# Mutating a minibinder against L-2-amino-thiazoline-4-carboxylic acid hydrolase

The target was L-2-amino-thiazoline-4-carboxylic acid hydrolase from a Clostridiaceae bacterium, or possibly one domain of it. Its site comprised helices and adjoining loops, with a mixture of nonpolar and charged side chains.

Target sequence: MGNDFLKIWFEGFDRTIREMNPEARSAFFRPCAKACSDSYPAKIFVEAYADSTDRDDFLKKIPERMEGVAIEKNDDGSVAFEFPECYCELYRQGYVTAPELCECSRLSLIDNFEAAMGPGCVEVELIRSILGGADTCRLLVRFLRG

Starting binder, 75 residues: MSKAERARRLAREELDRLVRAAGFDLDDPVVRQGYEDAEWRLEVVADYKPGEEAIRRSARNIALFELSEIARALN

Folding the sequences together gives this model.
Amino acid sequence: MGNDFLKIWFEGFDRTIREMNPEARSAFFRPCAKACSDSYPAKIFVEAYADSTDRDDFLKKIPERMEGVAIEKNDDGSVAFEFPECYCELYRQGYVTAPELCECSRLSLIDNFEAAMGPGCVEVELIRSILGGADTCRLLVRFLRG
Amino acid sequence: MSKAERARRLAREELDRLVRAAGFDLDDPVVRQGYEDAEWRLEVVADYKPGEEAIRRSARNIALFELSEIARALN
């Protein structure tokens, strides 16, 4: 049985993030996303980059070292990250259902790339998510010059 | 010289050999950005590596990576 107070409190949180201005939502989630990146994924990206001699080699090493992610290269040089499950604990514990929570995941993937390749290296777009009703989570990464 | 300064110098030296061999314009903003990226990257990576050989290997990989990015950007 869960904590009834926590469920009630997170109902307020859930409504709040749904109604937030997108720019405010991004600013709100920025520290959360960074914490998630720092917990382990940033290290994987930094080490994969350091072991690689070009971008294609780098992108190949990520799914070898991070379970559950598939990477697809597009003709325009952008890359899709596909995750078969939502790993956000707030979702898994049943506290948050708002698709807007996925802004945290989007920012966290930016943080992973920036840890390896530097500030301003990518843009990331959320294409679909399990919270949004899809079968998987898919993010599109576009490489920028720094 | 600090650890950070030594890493940046090593990264610059490794990339400089490749940039000069490839004949890229040292004054091109893309090339200058490549040097800055290589320096920053090795400084970050050096905190993860325990020894001199590992750091030097990373410097060579980073230099090749940044050269490939310069070539991509100027293509």

All structures and binding effects described here were computed rather than measured. Each candidate was made from the working design, the best binder up to that point, and all mutations were in the binder.

## E66R and E69P

This variant's predicted affinity was far lower than the starting design's. In helix 3, binder E66 had hydrogen-bonded to target Y49, and E69 had formed a salt bridge with target R55. The variant could not be placed reliably. Both carboxylates were gone, and proline may also have distorted the helix.

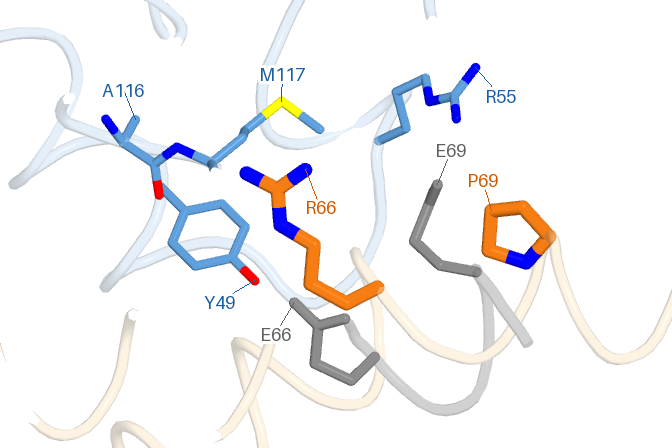
E66R and E69P, overlaid on the earlier pose near target Y49 and R55, with old side chains gray, new ones orange and target residues blue. Throughout, dashed lines are the polar contacts of just the one model drawn; the text follows the consensus of the predictions, so the two can differ.

## Q33E and K49R

With the starting design as the baseline, these mutations raised predicted affinity. The binder's loop lysine had only grazed target D51, whereas arginine formed salt bridges with target E47 and D51, plausibly outweighing repulsion from target R65. In helix 2, Q33E gave up packing against target G146, while binder R41 and A73 lost contact with target M117 and R145, respectively. Both mutations entered the working design, their separate effects unknown.

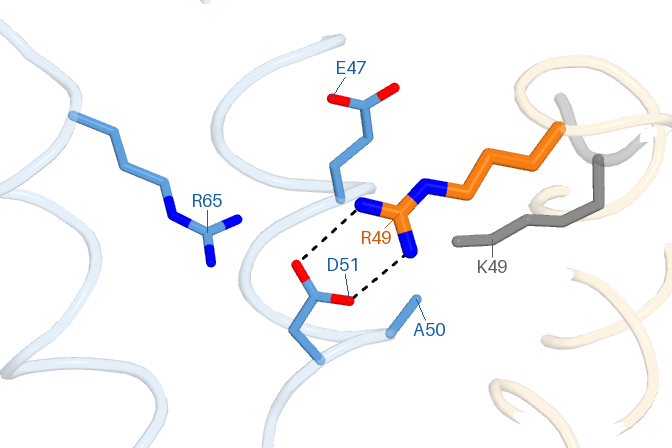
K49R beside target E47, D51 and R65.

## R49Y and R72Q

With these mutations, affinity was expected to fall sharply. Tyrosine still lay against target E47 but could not form the loop's salt bridges. In helix 3, glutamine removed a positive charge near target R55 and made no lasting contact. Any relief from repulsion apparently failed to compensate.

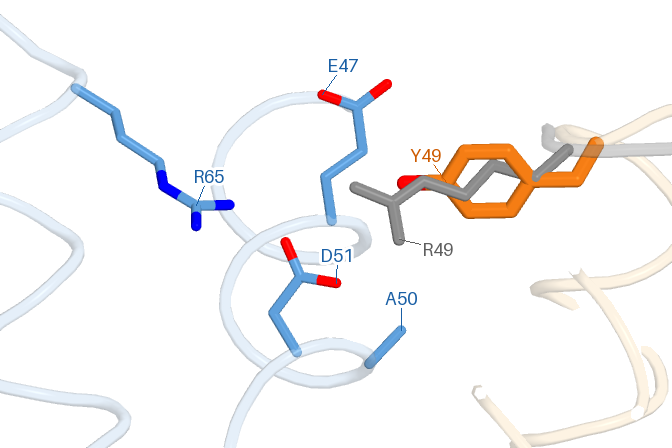
R49Y beside target E47, D51 and R65.

## R41Q and E69L

This form was modelled to grip the target far less tightly than the working design. Binder R41, in helix 2, had touched target V46 and Y49 and hydrogen-bonded to the backbone of target A115 and A116. No dependable binding geometry emerged, perhaps because glutamine had less reach and leucine could not replace E69's salt bridge to target R55.

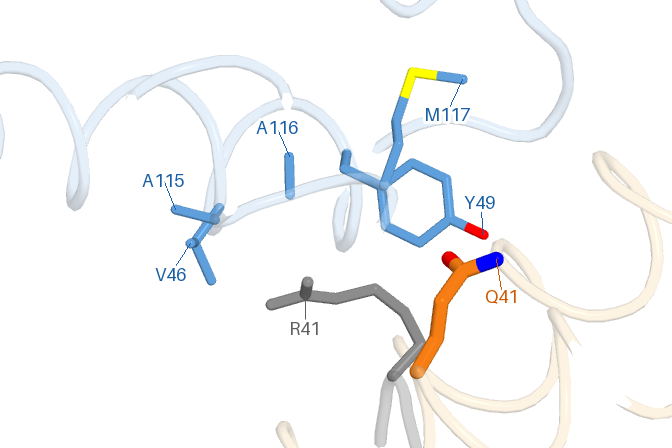
R41Q, overlaid on the earlier pose near target Y49, A115 and A116.

## R49Q and L64F

This candidate was predicted to bind much less strongly, and its position on the target was uncertain. Neutral glutamine could not preserve the salt bridges to target E47 and D51, a plausible cost. The effect of enlarging L64, which had rested against target T53 from helix 3, could not be separated.

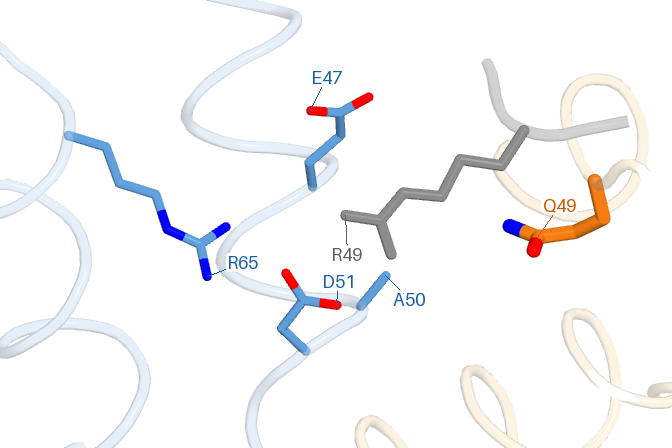
R49Q, overlaid on the earlier pose near target E47 and D51.

## L42A and L64Y

Computed affinity was far below that of the working design. Binder L64 had touched target T53, while L42, in helix 2, had no consistent target partner. The variant lacked a reliable placement, so contacts did not explain the loss, although alanine might have weakened the binder's own packing.

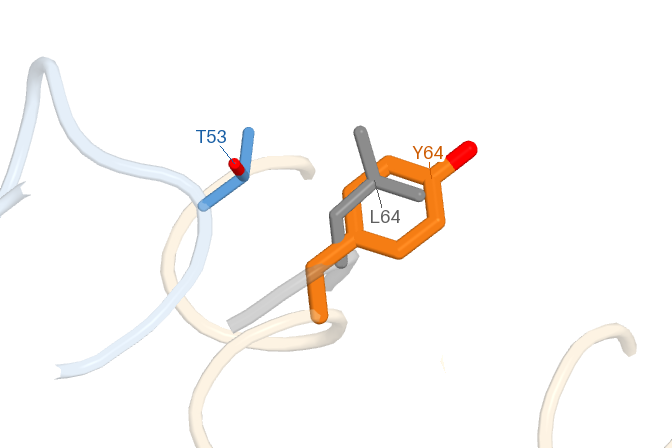
L64Y beside target T53.

## V44M and R49K

Relative to the working design, this pair greatly lowered predicted affinity and left the complex unresolved. Binder V44, in helix 2, had brushed target V46 and A115, where methionine may have been too long. Lysine retained the charge facing target E47 and D51 but lacked arginine's broad hydrogen-bonding group.

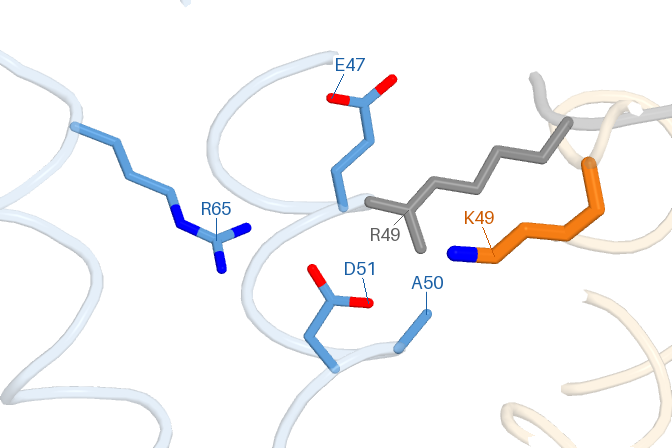
R49K beside target E47, D51 and R65.

## E33Q and R56E

Following these mutations, affinity was expected to increase. Neither binder position 33, in helix 2, nor 56, in helix 3, contacted the target consistently before or after. Binder R41 regained packing against target M117, but the contacts offered no clear explanation. The candidate became the working design, now differing from the start by K49R and R56E.

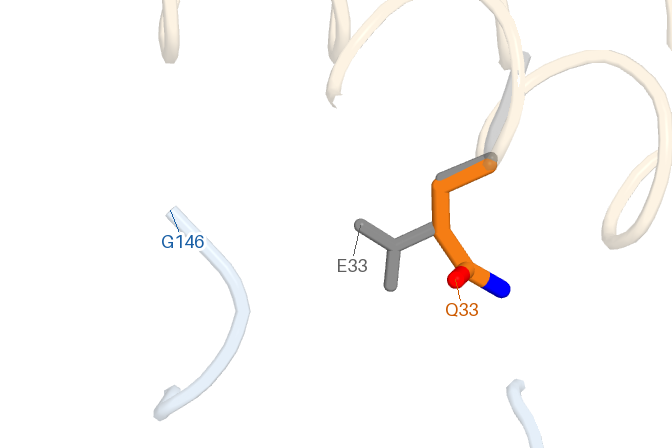
E33Q with target G146.

## I62E and S68R

The modelled grip of this form was far weaker than that of the new working design. In helix 3, I62 had leaned on target Y49, and S68 had skimmed target T53 and D54. No trustworthy arrangement was found afterward. Placing a charge against the aromatic ring, or crowding the target loop with arginine, could have been responsible.

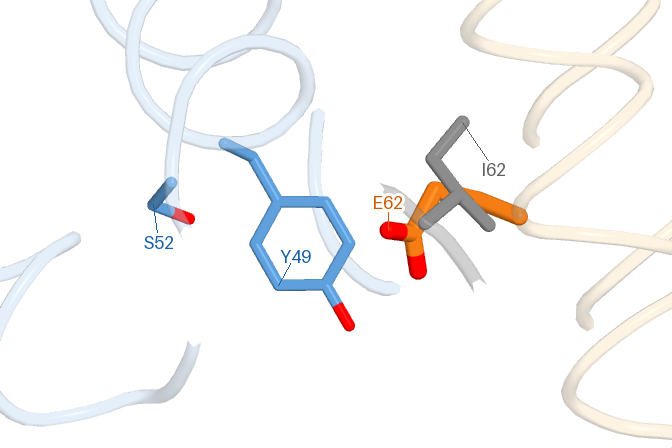
I62E beside target Y49 and S52.

## R49Y and S68P

This variant was predicted to bind far more weakly and could not be positioned with confidence. Tyrosine removed the charge that had paired with target E47 and D51. Proline, which lacks a backbone hydrogen-bond donor, may have disrupted helix 3 beside target T53 and D54.

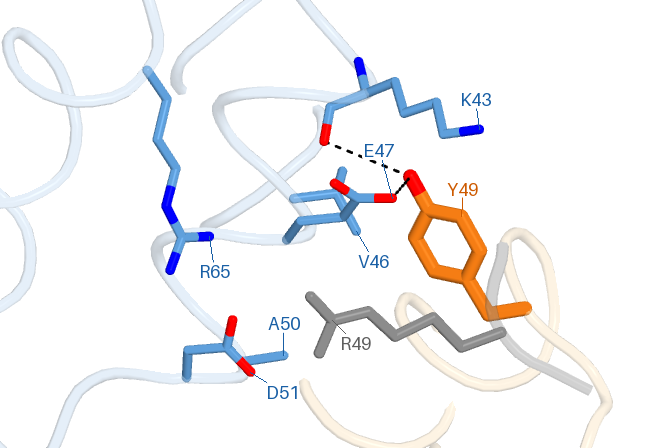
R49Y beside target E47, D51 and R65.

## D37E and F65A

Predicted affinity was much lower than the working design's. Binder F65, in helix 3, had nestled among target Y49, F58 and residues S52 to R55, a space alanine probably could not fill. Lengthening D37, in helix 2, may also have disturbed its salt bridge with target R145. The variant's own contacts remained uncertain.

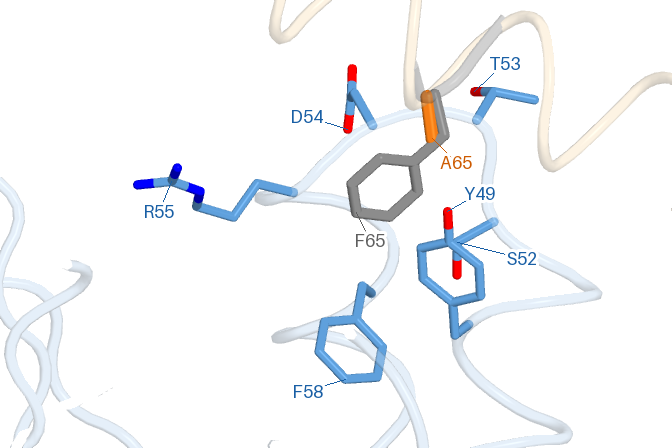
F65A, overlaid on the earlier pose near target Y49, T53, R55 and F58.

## R41M and F65Y

Against the working design, these mutations cut computed affinity steeply. Methionine preserved packing with target Y49 but lost the hydrogen bond to the backbone of target A116. Tyrosine kept phenylalanine's contacts, including the backbone hydrogen bond with target T53. Either the missing bond or burial of the added hydroxyl might have been costly.

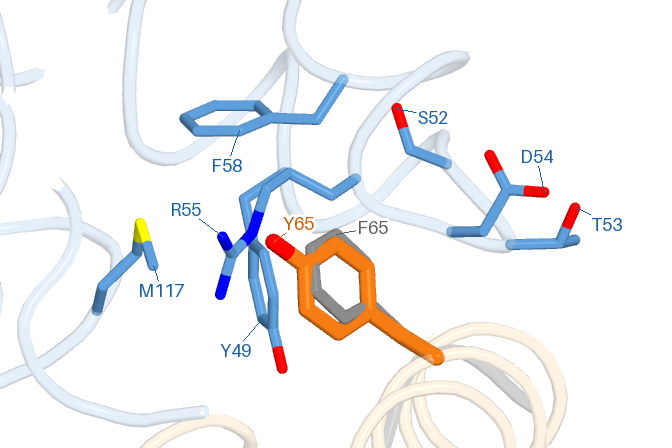
F65Y among target Y49, T53, R55 and F58.

## R49Y and F65Y

With this pair, a large decrease in affinity was expected. Binder position 65 again kept its contacts, but the loop lost its salt bridges to target E47 and D51, a likely contributor. Elsewhere, binder V45 lost contact with target A50, and binder N61 gained contact with target T53.

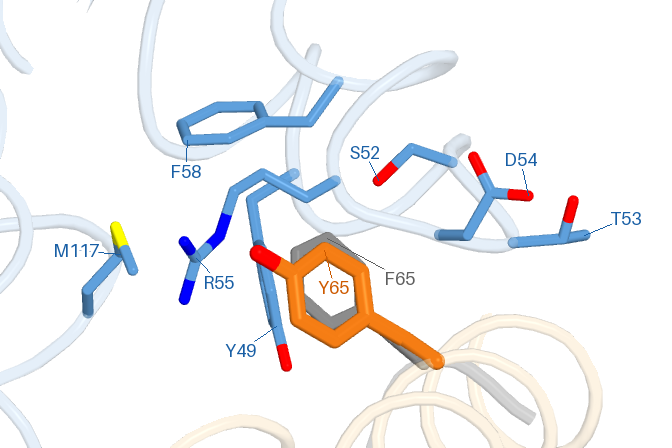
F65Y among target Y49, R55, F58 and M117.

## R41H and S68T

This form was modelled to hold the target much less tightly. Histidine retained arginine's packing and its bond to the backbone of target A116, and added a hydrogen bond to target Y49. Threonine still grazed target T53, though no longer D54. These modest changes did not explain so large a loss.

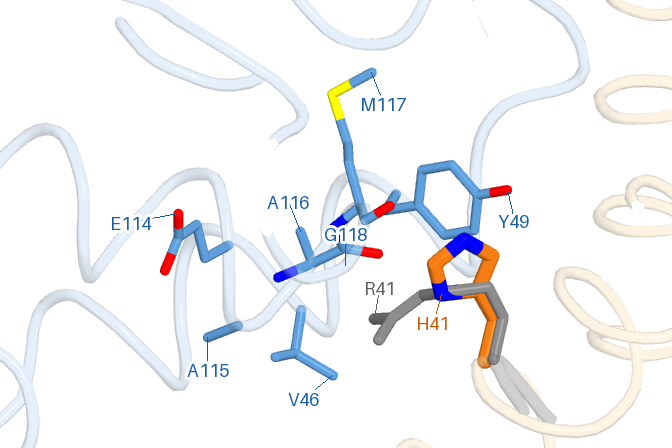
R41H beside target Y49, A116 and M117.

## Y48S and F65R

The candidate was predicted to bind far less strongly, with no well-defined complex. Serine removed the ring in helix 2 that had covered target K43 and V46. Arginine introduced a charge where phenylalanine had met target Y49, F58 and R55. Lost packing and repulsion from R55 were both plausible causes.

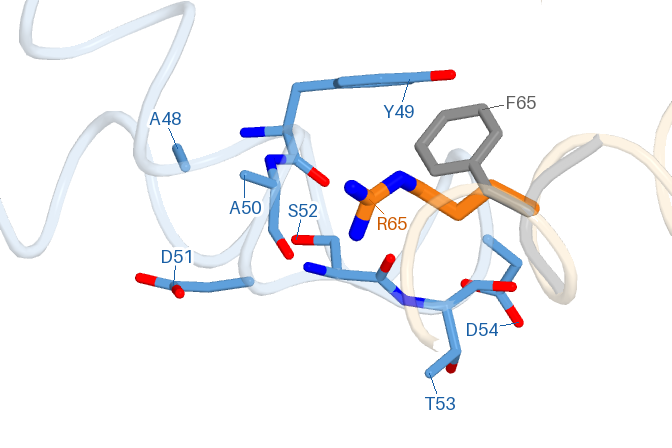
F65R, overlaid on the earlier pose near target Y49, S52 and T53.

## W40H and L64Y

Compared with the working design, these mutations greatly raised predicted affinity, and both were carried forward. In helix 2, histidine gave up tryptophan's packing against target G118 and P119, while tyrosine maintained leucine's contact with target T53. Binder R41 now reached target G118, and binder A73 reached target G146.

Removing the bulky tryptophan may have let the helices settle differently, though neither mutation was tested alone. L64Y had fared poorly alongside L42A, illustrating why a losing pair need not rule out both its members.

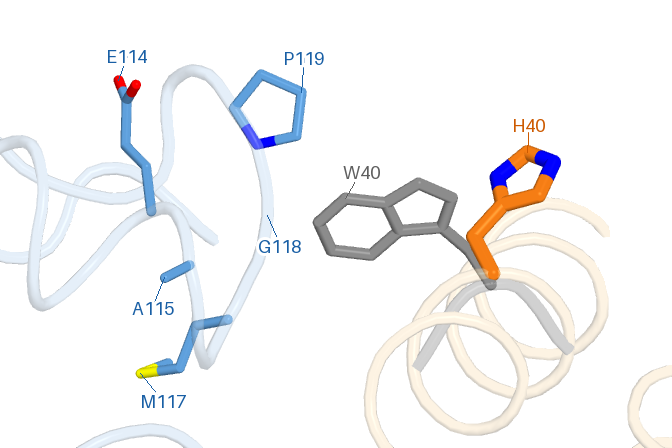
W40H with target M117, G118 and P119.

## I62L and R72H

This variant's computed affinity was far lower than that of the updated working design. Leucine still touched target Y49, and histidine exchanged arginine's contact with target R55 for a hydrogen bond to the backbone of target G146. Binder R41 and N61 gained contacts, but target Y49 lost its packing with binder V45 and its hydrogen bond with E66, and binder F65 parted from target M117. Those losses may have outweighed the gains.

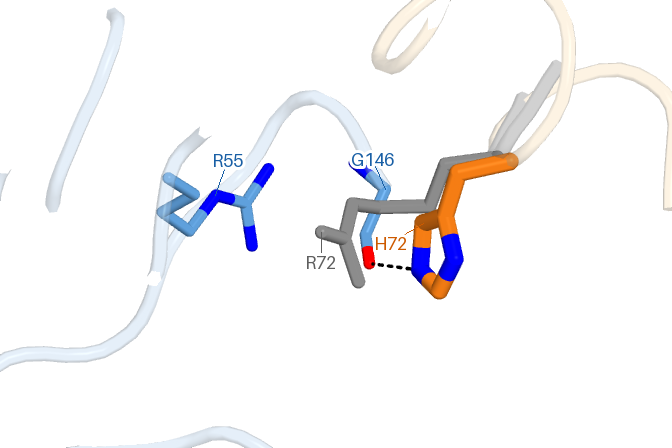
R72H beside target R55 and G146.

## The resulting design and what the predictions favored

The best design came from the W40H and L64Y candidate and also carried K49R and R56E. Its predicted binding was far better than the starting design's, and its interface was modelled with confidence.

Final sequence: MSKAERARRLAREELDRLVRAAGFDLDDPVVRQGYEDAEHRLEVVADYRPGEEAIERSARNIAYFELSEIARALN

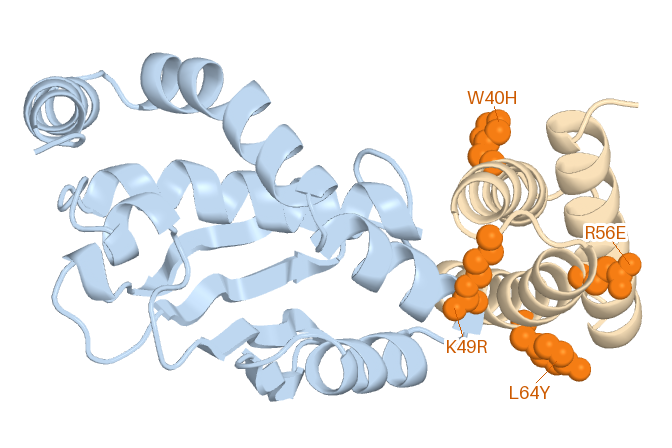
The whole final complex, with the target pale blue, the binder pale orange and side chains that differ from the start as orange spheres.

The predictions favored a nonpolar center: phenylalanine at binder position 65 against target Y49, F58 and M117, with aliphatic V45 and I62 also meeting target Y49. Binder tyrosine 48 covered target K43 and V46, and tyrosine 64 lay against target T53, favored in combination with histidine at 40.

Around that center, they favored arginine at binder position 41 to reach the target backbone near A115, and at 49 to pair with target E47 and D51. Acidic binder residues complemented basic ones on the target: D37 and E66 met R145, and E69 met R55. Binder E66 also hydrogen-bonded to target Y49, and binder N61 to the backbone of target A50.

Because mutations came in pairs, individual preferences remained inferences. Within that limit, the predictions argued against replacing binder R41, R49 or F65, even with similar residues, against proline in helix 3, and against disturbing the contacts around target Y49.